# Reshaping a minibinder against a DUF982 protein

The surface this binder covers is a mostly helical face of a DUF982 domain-containing protein from Rhizobium, where hydrophobic side chains lie among polar and charged ones. The binder, a 91-residue minibinder, meets it with its second and third helices and the adjoining loops.

Target sequence: MEWDTPIEFDPVILMFHDPDRLLSVRTAIGAANALMKEFPCDDGEEFLAAIKVCLDVVQGNAAPGELRAAIIRAAAEAGITAIAVLH

Starting binder: MFEEEIRQLRKALKKAKKDPNVSQEIIDDIKLQIGMYLFAEYIYNKVDKREKLTEEDKRKLILVVEIASGLNLNRKEVIEEVDEIIREANN

All structures and binding outcomes here are computed predictions, and none comes from an experiment. Each trial makes one or more substitutions in the baseline, the best binder design up to that point.

1. What do K58M and I62W together do to binding? They weaken it, the prediction says. On the binder's third helix, Met58 gives up lysine's salt bridge to target Asp42 and reaches Leu35, Phe47 and Ile51, while Trp62 leaves target Lys37 for Ile29 and Asn33. Binder Asp48 and Arg50 also lose their salt bridges. The new packing apparently fails to repay the disruption, though neither substitution can be blamed alone.

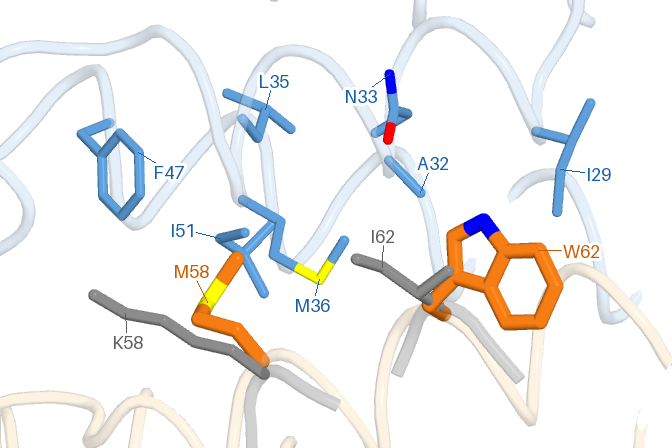
K58M and I62W, with old side chains in gray, new ones in orange, and target residues including Ile29, Met36 and Phe47 in blue. Only one of the repeated predictions is pictured each time, with dashes for its possible hydrogen bonds; only those that persist from model to model count as bonds in the text.

2. How does K52V rank against the baseline? The two are level in predicted binding. Binder Lys52, in the loop between the second and third helices, forms a salt bridge with target Asp42, whereas valine only grazes Asp42 and Asp43. That charge pair seems dispensable, and the starting design stays.

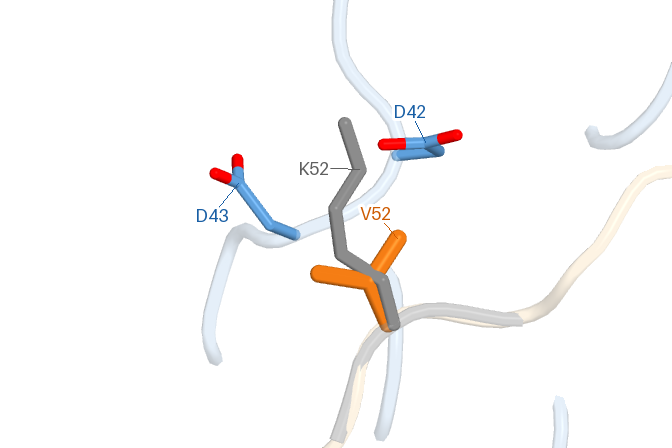
K52V beside target Asp42 and Asp43.

3. What is the binding outcome of L61F? A predicted improvement. Leu61, on the binder's third helix, rests on target Met36 and Ile51. Phenylalanine keeps both and extends to Ala32, Cys54 and Leu55, so its ring probably fills hydrophobic space that leucine leaves open. Although binder Arg50 loses its salt bridge to target Glu45, L61F enters the baseline.

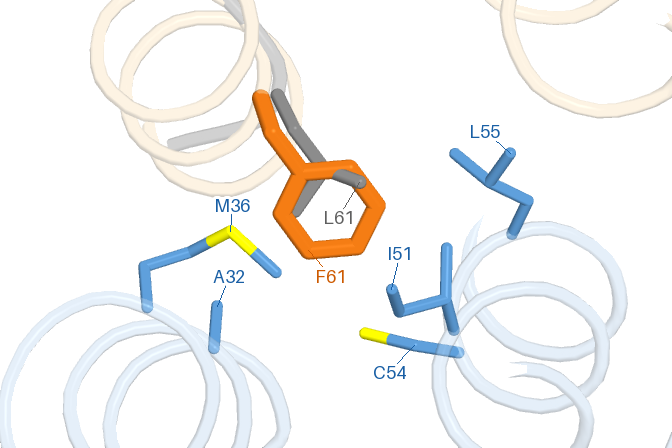
L61F among target Ala32, Met36, Ile51, Cys54 and Leu55.

4. Is the pair A40Y and E66G bad news for binding? No, predicted binding rises. On the binder's second helix, Ala40 hardly reaches target Leu55 and Gln59, while tyrosine settles against both. On the third, Gly66 gives up most of glutamate's contact with target Ile29. The added packing is a plausible cause, but the substitutions arrive together, and both are carried forward.

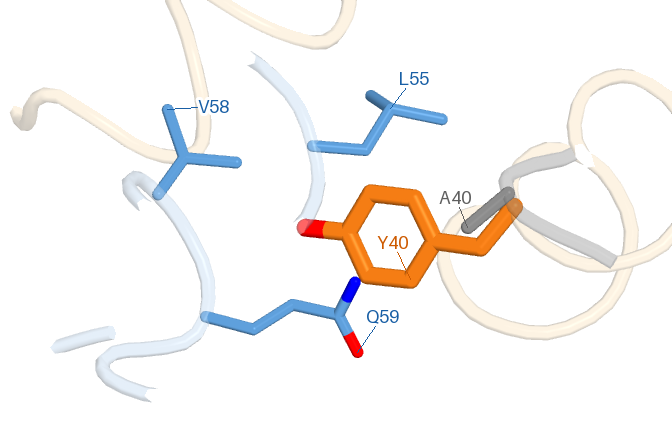
A40Y next to target Leu55, Val58 and Gln59.

5. Can Y40L go in without costing any binding? Yes, binding is expected to hold steady. Leucine keeps tyrosine's contacts with target Leu55 and Gln59 and adds Trp3, suggesting that this position can manage without an aromatic ring. With no clear gain, the baseline retains Tyr40.

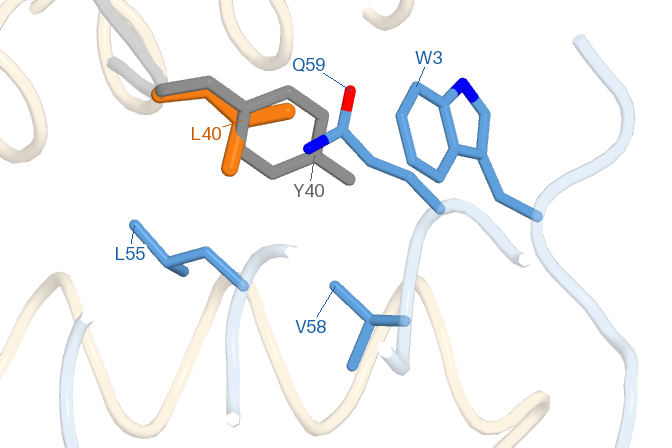
Y40L with target Trp3, Leu55, Val58 and Gln59.

6. Is Y44R an upgrade or a downgrade? A downgrade in modelled binding. Tyr44, on the binder's second helix, lies against target Lys52 and Leu55 and hydrogen-bonds to Gln59 and to both the side chain and backbone of Asp56. Arginine replaces all this with a salt bridge to Asp56, apparently a poor return for a ring that combines packing with polar bonds. Tyr44 stays.

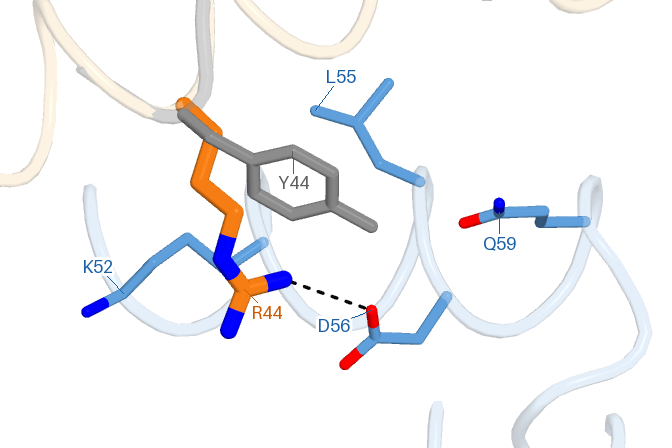
Y44R facing target Lys52, Leu55, Asp56 and Gln59.

7. What consequence do V47L and S69R have for binding? It is predicted to weaken. On the binder's second helix, Leu47 keeps target Leu48 and Ile51 and adds Lys52. On the third, where serine only skims the surface, Arg69 meets target Ile7 and hydrogen-bonds to the backbone of Thr5. However, binder Tyr44 loses its bond to the backbone of target Asp56, and binder Val65 leaves Cys54. The extra bulk may unsettle the existing fit, and neither substitution is kept.

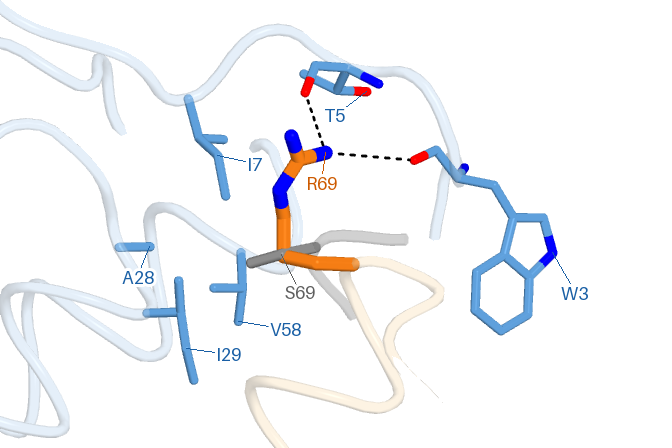
S69R near target Thr5, Ile7, Ala28 and Ile29.

8. Where does Y40F rank against the baseline? Below it in predicted binding. Phenylalanine is tyrosine without the hydroxyl, and it sits against the same target residues, Leu55 and Gln59. The contacts do not explain the drop, and the baseline keeps its tyrosine.

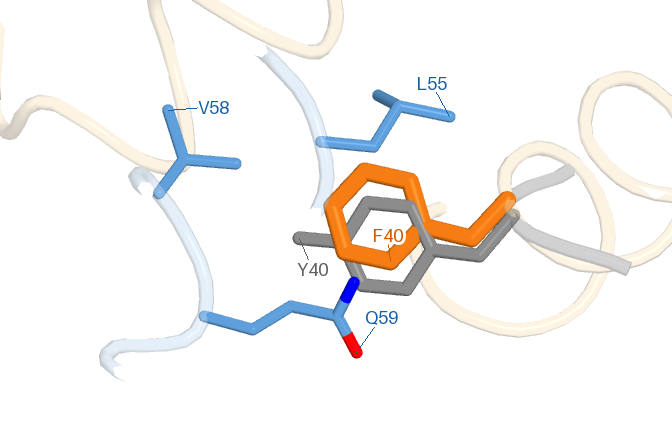
Y40F beside target Leu55, Val58 and Gln59.

9. How does binding come out with F61L and I62S? The prediction is a large reduction. Binder position 61 loses target Ala32 and Cys54, while position 62 exchanges packing against Asn33, Met36 and Lys37 for a hydrogen bond to Asn33. Leucine already trails phenylalanine in trial 3, and shrinking its neighbour probably uncovers still more hydrophobic surface. Both are discarded.

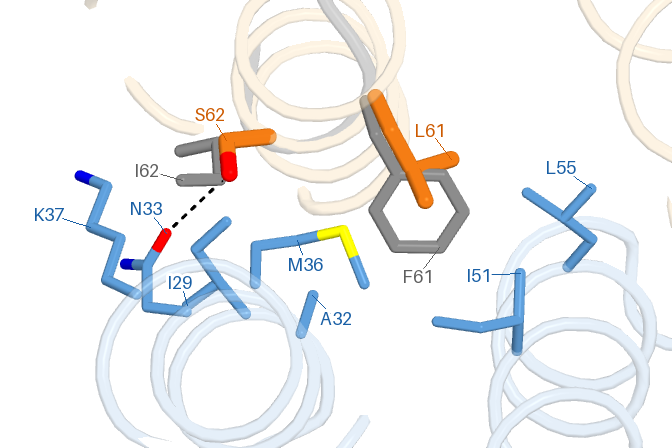
F61L and I62S with target residues including Ala32, Asn33, Met36 and Lys37.

10. Does Y40M spell trouble for binding? No, the predicted effect is neutral. Methionine keeps target Gln59, lets go of Leu55 and picks up Trp3. Leucine also reaches Trp3 from this position and phenylalanine does not, so that contact may help offset the loss of tyrosine. The baseline is unchanged.

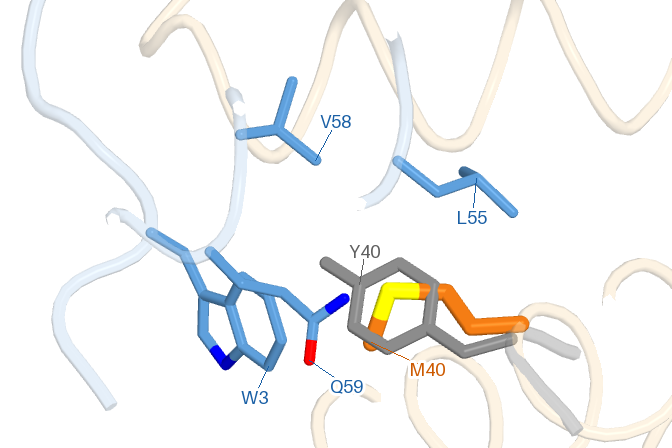
Y40M among target Trp3, Leu55, Val58 and Gln59.

11. Can K60R be made without losing binding? Yes, binding is predicted to improve. Neither lysine nor arginine at this spot on the binder's third helix makes a lasting contact with the target, and both carry a positive charge. The contacts offer no explanation for the gain, but K60R joins the baseline.

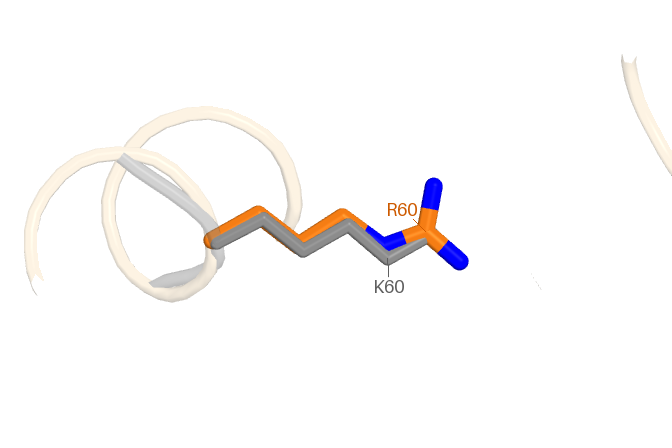
K60R on the binder, with no target residue close enough to be drawn.

12. Do Y40M and S69A amount to an upgrade or a downgrade? Neither, as the predicted move is sideways. Binder Met40 again swaps target Leu55 for Trp3. Ala69, like the serine before it, only brushes the target around Asp4 and Thr5, so there seems to be little at stake in removing the hydroxyl. Neither is adopted.

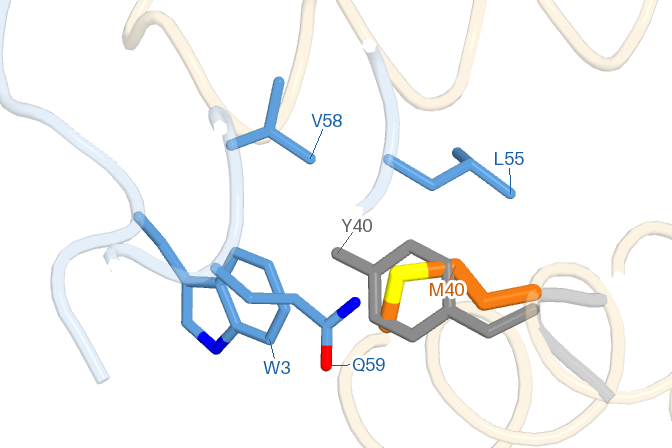
Y40M with target Trp3, Leu55, Val58 and Gln59 nearby.

13. What does V65F do to binding? Computed binding becomes weaker. Val65, on the binder's third helix, nestles against target Ala28, Ile29, Ala32 and Cys54. Phenylalanine keeps these and adds Val58, but binder Val47 loses touch with target Ile51. The ring may be too large to fit without shifting the rest of the interface, and valine remains.

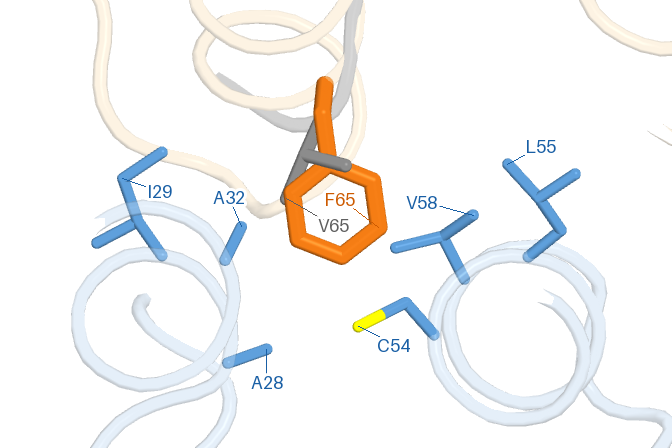
V65F among target Ala28, Ile29, Ala32, Cys54 and Val58.

14. How does a variant with F61M and I62Y rank against the baseline? Far below it in predicted binding. Binder Met61 loses the ring's contact with target Ala32, and Tyr62 leaves target Met36 while reaching Ile29. Binder Glu55 also ends up near target Asp42, a like charge. Poorer packing and repulsion could both contribute, and the pair is dropped.

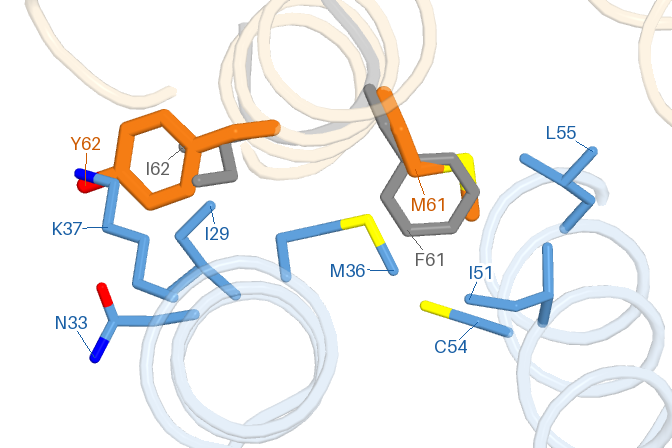
F61M and I62Y with target residues including Ile29, Met36, Ile51 and Cys54.

15. What is the outcome of L53M? No meaningful shift in predicted binding. From the binder's loop, methionine covers target Met36 and Ile51 just as leucine does. A hydrophobic side chain of similar size seems to do the same job, so Leu53 stays.

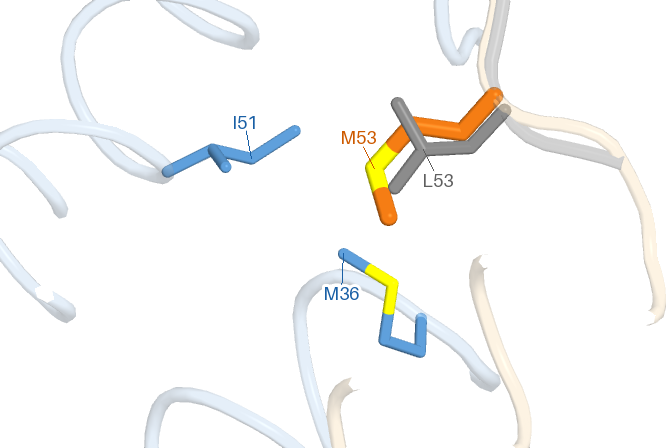
L53M against target Met36 and Ile51.

16. Are L53W and V65Y bad news for binding? Yes, predicted binding suffers badly. Binder Trp53 finds no partners beyond leucine's, while Tyr65 adds target Leu55, Val58 and a hydrogen bond to the backbone of Cys54. Meanwhile binder Phe61 loses target Cys54, binder Ile62 loses Lys37, and the salt bridge from binder Lys52 breaks. Crowding is a reasonable inference, in line with V65F, and neither substitution is retained.

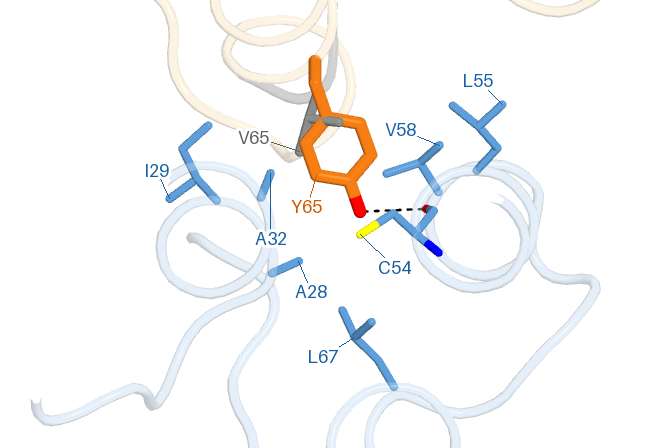
V65Y with target residues including Ala32, Cys54, Leu55 and Val58.

17. Can V65I go in without sacrificing binding? Yes, the prediction holds steady. Isoleucine preserves valine's contacts and adds target Val58. Phenylalanine reaches the same residues yet fares worse, which suggests room for an extra carbon but not for a ring. The baseline keeps Val65.

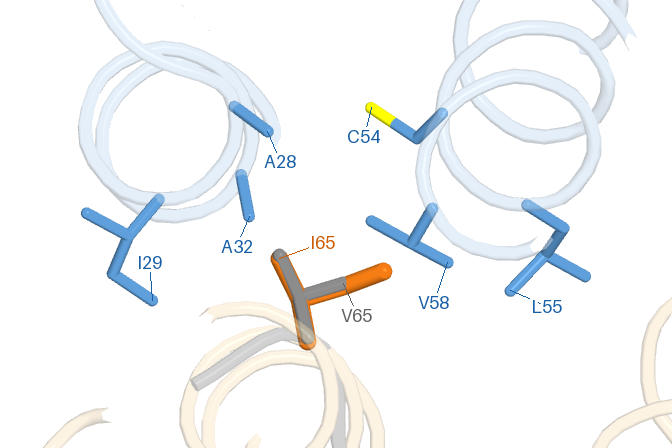
V65I beside target Ala28, Ile29, Ala32, Cys54 and Val58.

18. Is F2Y with K58I an upgrade or a downgrade? Neither, as modelled binding is about the same. Near the binder's N-terminus, Tyr2 turns a glancing contact with target Gln59 into a hydrogen bond. Binder Ile58 stays on target Met36 but loses the salt bridge to Asp42. The effects may cancel or may both be small, and the baseline stands.

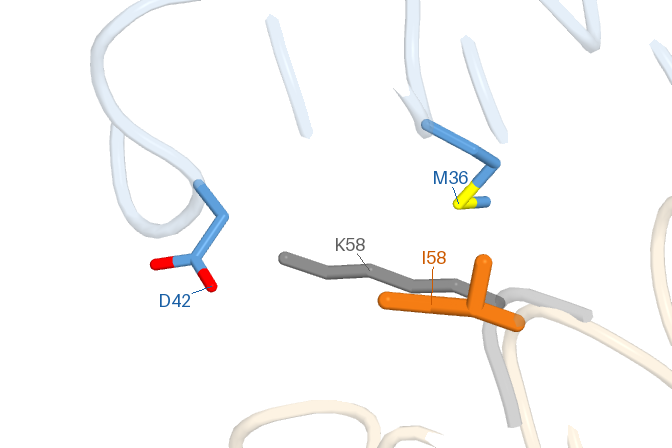
K58I next to target Met36 and Asp42.

19. What consequence do A68V and S69V have for binding? Essentially none is predicted. On the binder's third helix, Val68 rests on target Val58 as alanine does, and Val69 firms up serine's faint contact with Ile7. Binder Val65 trades target Cys54 for Val58. Packing seems more rearranged than improved, and neither substitution is taken up.

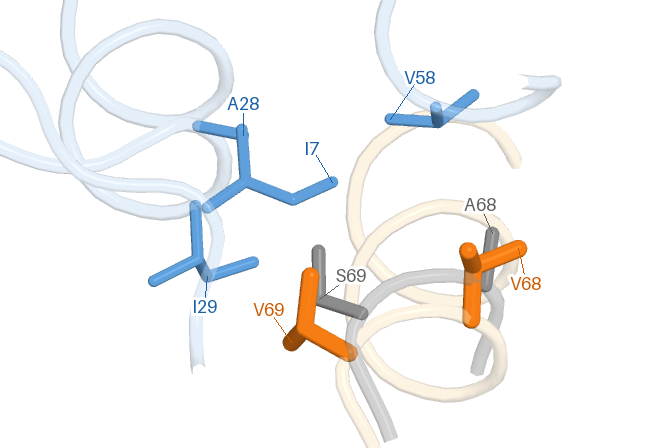
A68V and S69V near target Ile7, Ala28, Ile29 and Val58.

The best design overall is the baseline from trial 11. It carries A40Y, K60R, L61F and E66G, ranks far above the start in predicted binding, and has a confidently modelled interface.

Final binder: MFEEEIRQLRKALKKAKKDPNVSQEIIDDIKLQIGMYLFYEYIYNKVDKREKLTEEDKRRFILVVGIASGLNLNRKEVIEEVDEIIREANN

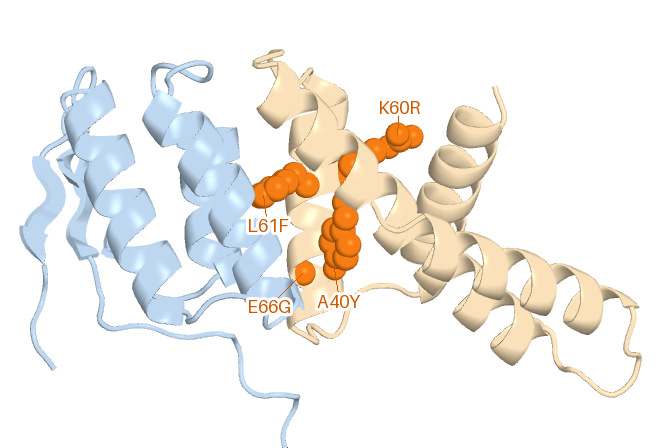
The whole final complex, with the target in pale blue, the binder in pale orange, and side chains that differ from the start as orange spheres.

Against this target, the predictions favor a closely fitted hydrophobic stripe along the binder's third helix. Phe61 is its best-supported feature, spanning target Ala32, Met36, Ile51, Cys54 and Leu55. Binder position 65 suits a compact branched side chain, valine or isoleucine. Ile62 is worth keeping over target Met36, since every variant that replaces it ranks lower, although each also carries another substitution. In the adjoining loop, position 53 accepts leucine or methionine.

On the binder's second helix, the predictions favor Tyr44, which combines packing with hydrogen bonds to target Asp56 and Gln59. Binder position 40 does about equally well with tyrosine, leucine or methionine, and worse with phenylalanine. Arginine is preferred to lysine at 60, for reasons the contacts do not reveal, and Gly66 is never tested alone.

The changes to avoid are aromatic rings at binder position 65, smaller side chains at 61, arginine at 44, and the combination of Leu47 with Arg69. Individual salt bridges to target Asp42 look negotiable. Added contacts are no guarantee of better predicted binding, especially when they come at the expense of the packing already in place.